The target is Dnaj1p from Eucarida, or possibly one domain of it.

Target sequence: MTLYEVLGVSQDASESEIRKQYQELAKKYHPDKSSVEGAQEKFLKVTEAYNVLGDAQKRKEYDDQLKREKLYQEFPVSEELFLEDLERDRKEGVYLHTCRCGGRYILAAQDARNSTEKEVIVACNNCSLSILVLLNCDENT

Starting binder: DEDDEIEELIKQFEDLIEEMKAEGLPPEIIEFAEILLSIFLRFIRDADDDDDDDDKKDNLEDAKEFAEFQIRRLQRLAQRQRAAQ

In silico complex, binder last:
Amino acid sequence: MTLYEVLGVSQDASESEIRKQYQELAKKYHPDKSSVEGAQEKFLKVTEAYNVLGDAQKRKEYDDQLKREKLYQEFPVSEELFLEDLERDRKEGVYLHTCRCGGRYILAAQDARNSTEKEVIVACNNCSLSILVLLNCDENT
Amino acid sequence: DEDDEIEELIKQFEDLIEEMKAEGLPPEIIEFAEILLSIFLRFIRDADDDDDDDDKKDNLEDAKEFAEFQIRRLQRLAQRQRAAQ
Repeated sequence: MTLYEVLGVSQDASESEIRKQYQELAKKYHPDKSSVEGAQEKFLKVTEAYNVLGDAQKRKEYDDQLKREKLYQEFPVSEELFLEDLERDRKEGVYLHTCRCGGRYILAAQDARNSTEKEVIVACNNCSLSILVLLNCDENT
Repeated sequence: DEDDEIEELIKQFEDLIEEMKAEGLPPEIIEFAEILLSIFLRFIRDADDDDDDDDKKDNLEDAKEFAEFQIRRLQRLAQRQRAAQ
């Protein structure tokens, strides 16, 4: 259950829509007026959701985490590899790894260099398998 | 005056949190109270920074109502904790 679902808003919701929805829920779960069973617990949940979604930086971090979790759940990972373990095709600007099915895992070198994530899932282009690629970018020294 | 009312609510909120700390209420309850105060301050800041006068007054009234409700909620929670001691 996403924090967006807790507030009952779209992932595309504006900051203003998120704020107004939280204010409505806070009024609904009011300590003096609410007849809703478990109103205090529900208020806690919506407040925790708004603490994240009402802050632009925390919201961005949450959205990035949500995207990564979806990728990990949707793909059967057959191997975990370091970027160095993949073959480099400089002409096409990609990293390659052969799948046991005969297909390939293809990772754009630009995506590997520009990623802020420590890891990425790459799906085979022919079957349902995936690999987890660990992105250890060189530190500048 | 609305500015005085907002300042009074901020002080009440801050005093309540300090009282809860001094009484040794569980840290999770104090953290929750601090989150509610931070949300109230954000509502005020957003209302003050908005150049759109159509929504400014309504947003400030909503923020004051929010703070009054949360102060009452926290007072009840603190009373329940004192009775349990």

Every structure and outcome here is a computed prediction, not a laboratory measurement.

## Variant 1: F43M

F43M is predicted to weaken affinity sharply relative to the starting design, which remains the current lead. Binder F43, on helix 2, rests against target R19, Y22, Q23 and Y50. With methionine there, no reliable bound arrangement emerges, suggesting that a flexible hydrophobic chain cannot replace the broad, rigid ring.

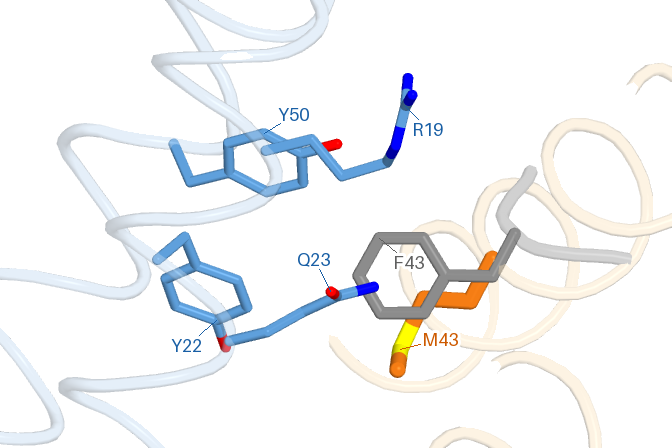
Binder F43M beside target R19, Y22, Q23 and Y50, with the old side chain gray, the new one orange and target residues blue. Each close-up shows one of several predicted models, with close polar atoms joined by dashes; the description keeps to bonds found in a majority of the models.

## Variant 2: I35H, L36Y, F43N, R72Y

The predicted affinity conferred by I35H, L36Y, F43N and R72Y falls far below the current lead's, and the binder's placement becomes uncertain. Originally, binder I35 touches target N51, L36 meets the target's own F43, and R72 forms a salt bridge with target D32. Losing the binder's F43 ring again is a plausible cause, but the changes cannot be separated.

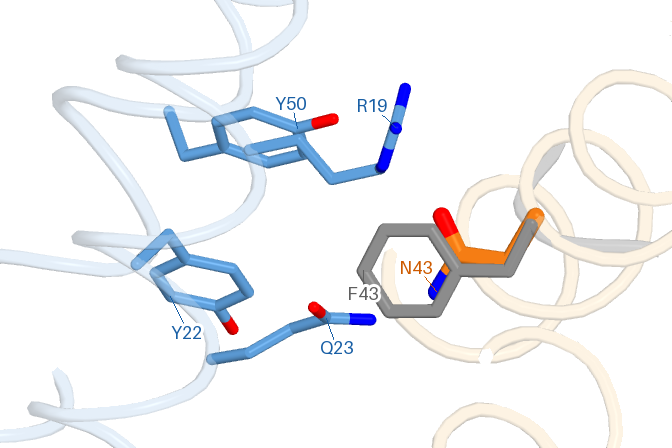
F43N, overlaid on the earlier pose, near target R19, Y22, Q23 and Y50.

## Variant 3: R76H

With R76H, the binder is expected to grip about as tightly as the current lead, which stays. On helix 3, R76 hydrogen-bonds to the backbone of target P31 and pairs with D32. The shorter histidine makes no lasting contact, so those interactions with the target's loop appear dispensable.

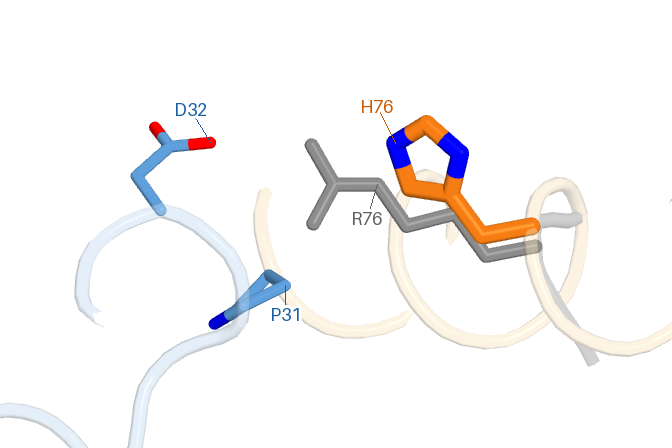
R76H beside target P31 and D32.

## Variant 4: I35E, I39V, R42M, D46T

Modelled affinity following I35E, I39V, R42M and D46T is much lower, with no dependable pose. In the current lead, binder I39 lies against target Y22 and Y50, R42 contacts G54 and pairs with D55, I35 touches N51, and D46 only grazes R19. Reduced bulk at 39 or lost charge at 42 could matter, though neither is isolated here.

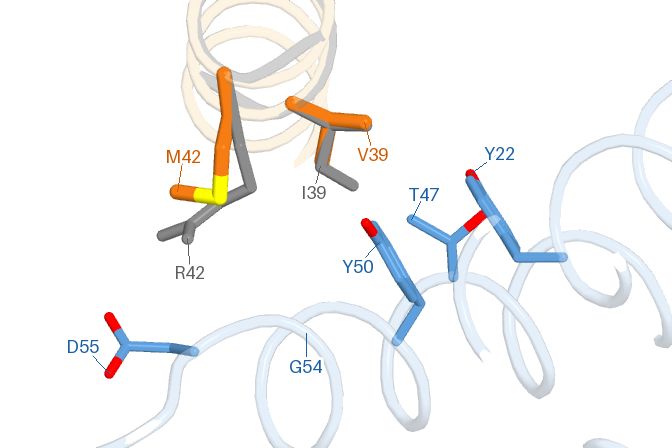
R42M and I39V, overlaid on the earlier pose, near target Y22, Y50, G54 and D55.

## Variant 5: R73I

R73I weakens predicted affinity. Binder R73, on helix 3, packs against target P31 and F43 while hydrogen-bonding to Q40 and the Y29 backbone. Isoleucine keeps the packing, but its side chain cannot form hydrogen bonds, a likely reason for the drop. Binder D62 also loses its salt bridge to target K27.

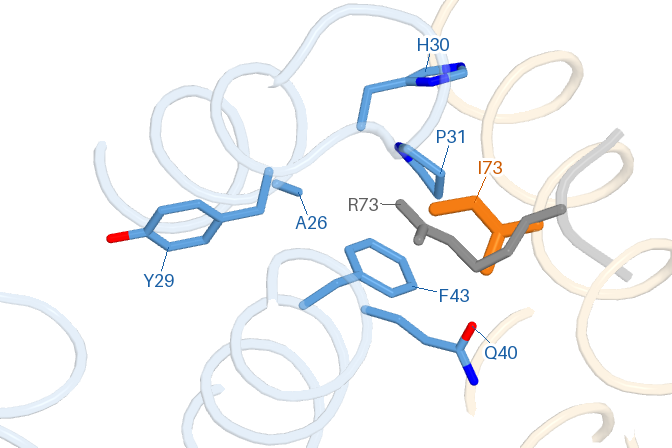
R73I among target Y29, P31, Q40 and F43.

## Variant 6: R42Y

The computed affinity conferred by R42Y trails the current lead's by a wide margin. Binder R42, on helix 2, hydrogen-bonds to the backbone of target G54 and pairs with acidic D55. The tyrosine variant finds no convincing pose, perhaps because a stiff, neutral ring poorly replaces a flexible, positive chain.

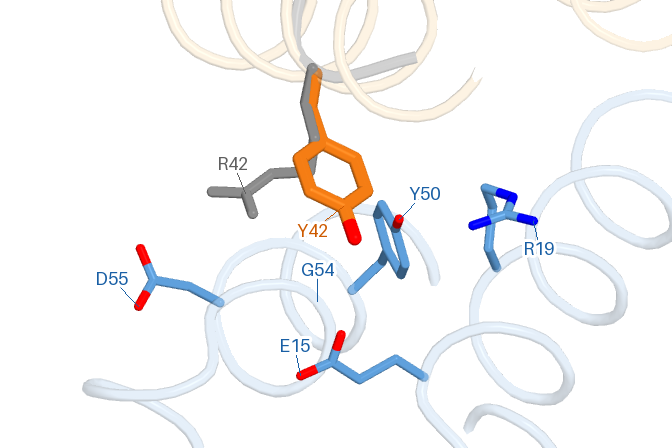
R42Y, overlaid on the earlier pose, near target Y50, G54 and D55.

## Variant 7: R80Q

Once R80Q is made, the binder is predicted to hold the target more tightly, and this variant becomes the current lead. Neither arginine nor glutamine at this helix 3 position touches the target consistently, and binder R73 loses its hydrogen bond to target Q40. The contacts do not explain the gain.

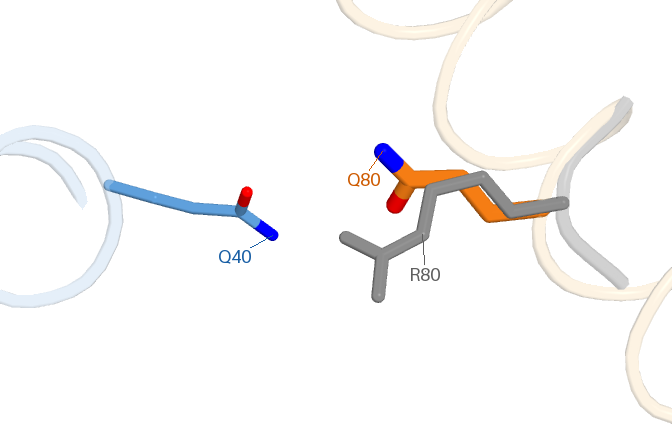
R80Q with target Q40.

## Variant 8: R42P, D62Y, F69E, R72K

Predicted affinity following R42P, D62Y, F69E and R72K is far lower, and no bound pose is trustworthy. In the current lead, binder R42 touches target G54, D62 brushes Q23 and K27, F69 covers H30 and P31, and R72 pairs with D32. Proline may disrupt helix 2, and glutamate replaces a packing ring with a charge, but no single change can be blamed.

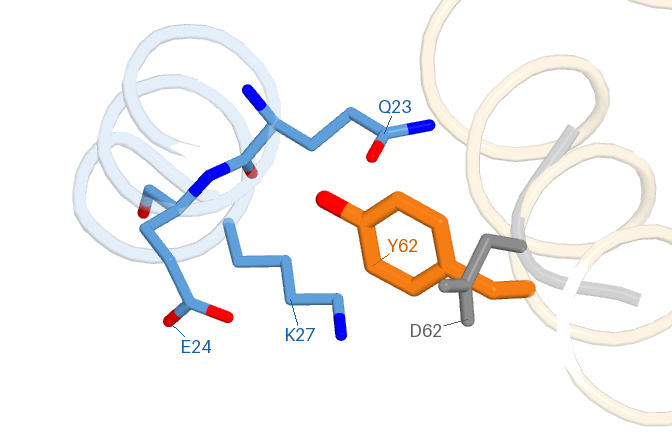
D62Y, overlaid on the earlier pose, near target Q23, E24 and K27.

## Variant 9: R42Q

R42Q is expected to weaken affinity. In the current lead, binder R42 merely rests against target G54, whereas glutamine packs against Y50 and hydrogen-bonds to both Y50 and the G54 backbone. These added contacts do not account for the decline; losing positive charge near target D55 might.

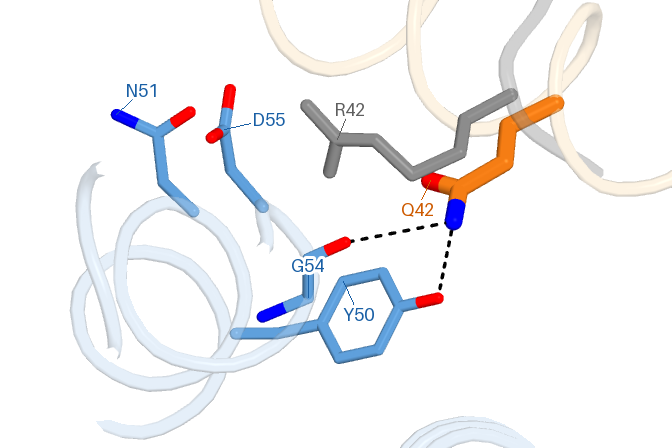
R42Q beside target Y50, G54 and D55.

## Variant 10: F32L

The modelled affinity conferred by F32L exceeds the current lead's, so it is carried forward with R80Q. Binder F32, on helix 2, spans target F43, L44 and T47, while leucine touches only L44. Binder R73 also regains its hydrogen bond to target Q40. The smaller hydrophobic side chain may let the helices settle more comfortably.

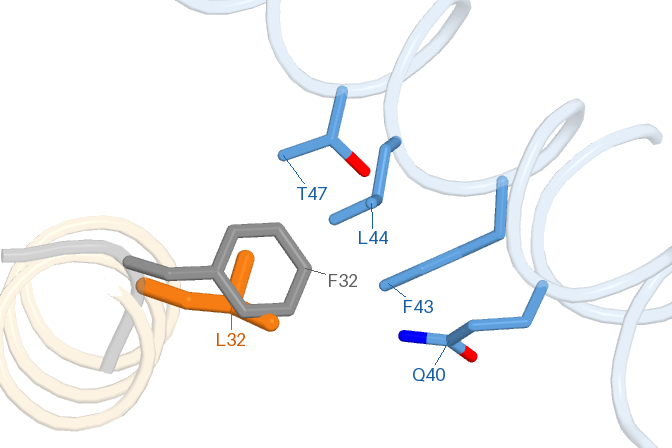
F32L beside target F43, L44 and T47.

## Variant 11: R73I

With R73I now made in the current lead, the predicted grip is much looser. Isoleucine packs against target H30, P31 and F43, but again gives up arginine's hydrogen bonds to Q40 and the Y29 backbone. Binder E65 also loses its salt bridge to target K27. Packing alone seems insufficient at 73.

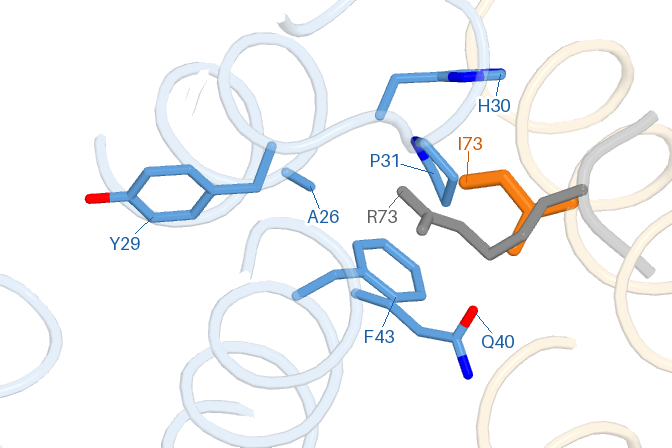
R73I among target Y29, H30, P31, Q40 and F43.

## Variant 12: I39Q

Computed affinity following I39Q is essentially unchanged, and the change is not kept. Like isoleucine, glutamine at this helix 2 position packs against target Y22 and Y50, and its amide adds a hydrogen bond to Y22. Meanwhile, binder I35 loses contact with target N51, and R42 its packing against G54 and D55, possibly offsetting that bond.

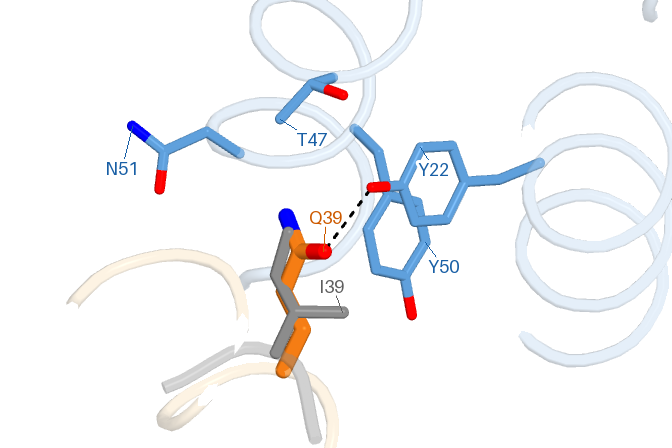
I39Q beside target Y22, Y50 and N51.

## Variant 13: R73S

R73S lowers predicted affinity. Serine touches target F43 and hydrogen-bonds to H30, but lacks arginine's bonds to Q40 and the Y29 backbone. The salt bridges from binder E65 to target K27 and binder R72 to target D32 also disappear. Together with isoleucine, this suggests that 73 needs both reach and hydrogen-bond donors.

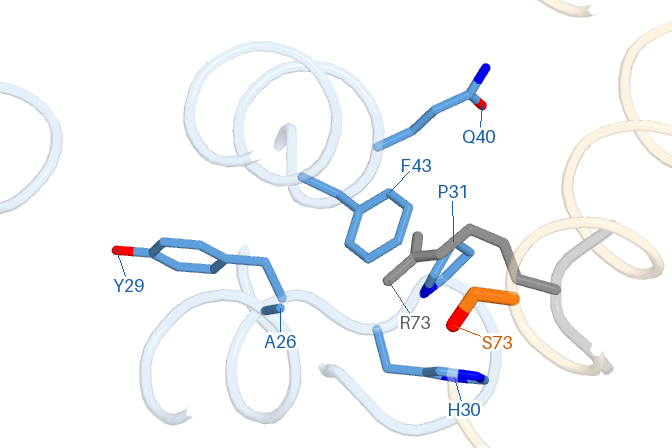
R73S among target Y29, H30, Q40 and F43.

## Variant 14: I39A

The predicted affinity conferred by I39A lies far below the current lead's, and the binder has no well-defined placement. Alanine is probably too small to fill the space that binder I39 occupies against target Y22 and Y50. Since glutamine is tolerated, size appears to matter more than strict hydrophobicity.

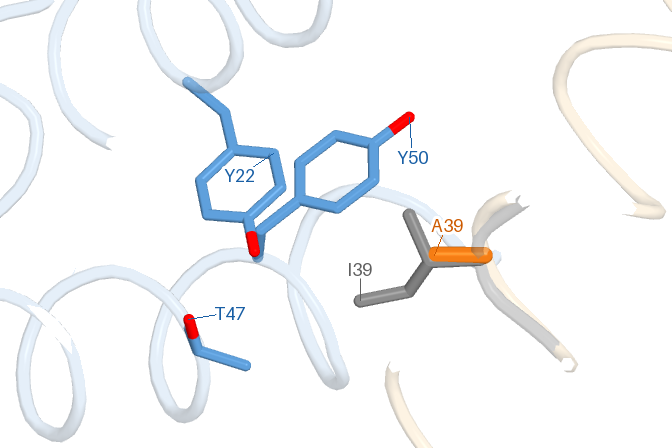
I39A, overlaid on the earlier pose, near target Y22, T47 and Y50.

## Variant 15: R42K

Once R42K is made, the binder is expected to hold on about as firmly as the current lead, which keeps arginine. In that design, binder R42 hydrogen-bonds to the target G54 backbone and forms a salt bridge with D55. Lysine preserves the G54 contacts without the bridge. Given the tyrosine and glutamine results, a long, positive side chain seems more important than that particular pairing.

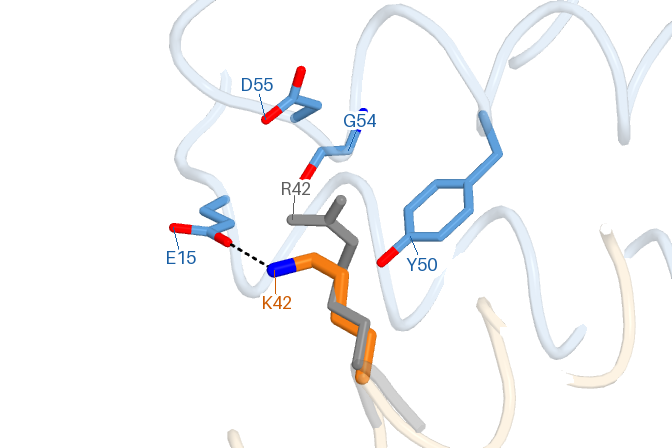
R42K beside target Y50, G54 and D55.

## Variant 16: I39Q, N59D, F69I, R76H

Predicted affinity following I39Q, N59D, F69I and R76H is higher, making this the current lead. Binder Q39 retains the packing against target Y22 and Y50 and adds hydrogen bonds to Y22 and N51. On helix 3, N59 only skims target R19 and K20, whereas negatively charged D59 forms a salt bridge with R19.

Binder F69 contacts target K27, H30 and K33, while I69 sits against A26, K27 and H30. Binder H76 stays against target P31 and trades arginine's salt bridge with D32 for a hydrogen bond. I39Q and R76H each make little predicted difference alone, and N59D and F69I are never tested singly, so the credit belongs to the combination.

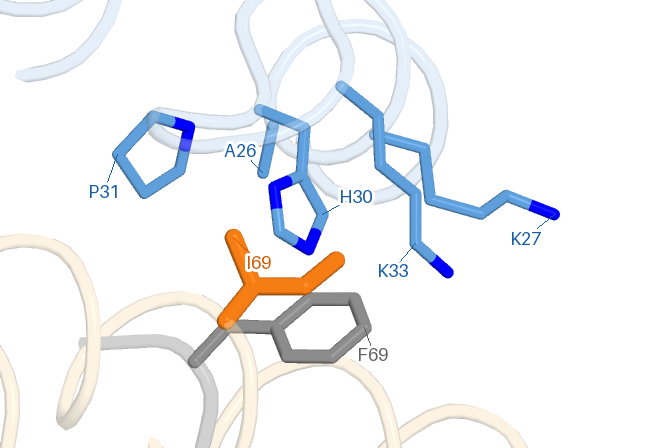
F69I beside target A26, K27, H30 and K33.

## What the target wants

The best design overall is variant 16, which carries F32L, I39Q, N59D, F69I, R76H and R80Q. Its interface is modelled with confidence, and it is predicted to bind far more strongly than the starting design.

Final binder: DEDDEIEELIKQFEDLIEEMKAEGLPPEIIELAEILLSQFLRFIRDADDDDDDDDKKDDLEDAKEFAEIQIRRLQHLAQQQRAAQ

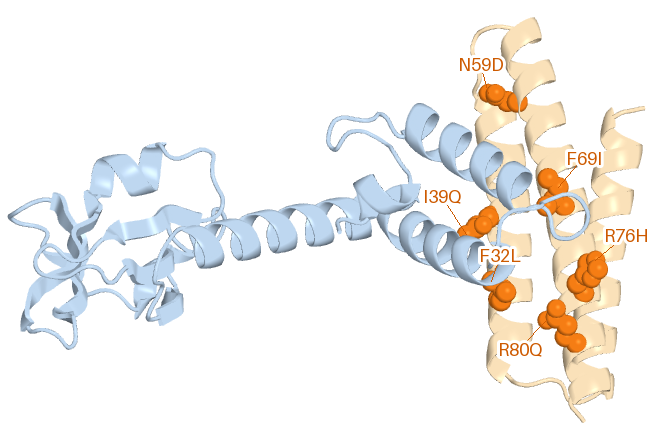
The final complex, with the target pale blue, the binder pale orange and side chains that differ from the start as orange spheres.

On binder helix 2, the predictions favor phenylalanine at 43 against target R19, Y22, Q23 and Y50, with isoleucine or glutamine at 39 against those same tyrosines. Position 42 suits arginine or lysine near target G54 and D55, and 32 does better with leucine than phenylalanine beside target L44.

On helix 3, they favor arginine at 73, reaching target Q40 and the Y29 backbone. The best design also pairs binder D59, E65 and R72 with target R19, K27 and D32, respectively, and packs F66 and I69 around target A26, though none of these is tested alone. Position 76 tolerates histidine, and glutamine is preferred to arginine at 80 for reasons that remain unclear.

The predictions argue against removing the ring at 43, shrinking 39 to alanine, neutralizing 42 or shortening 73, even when the replacement offers new contacts.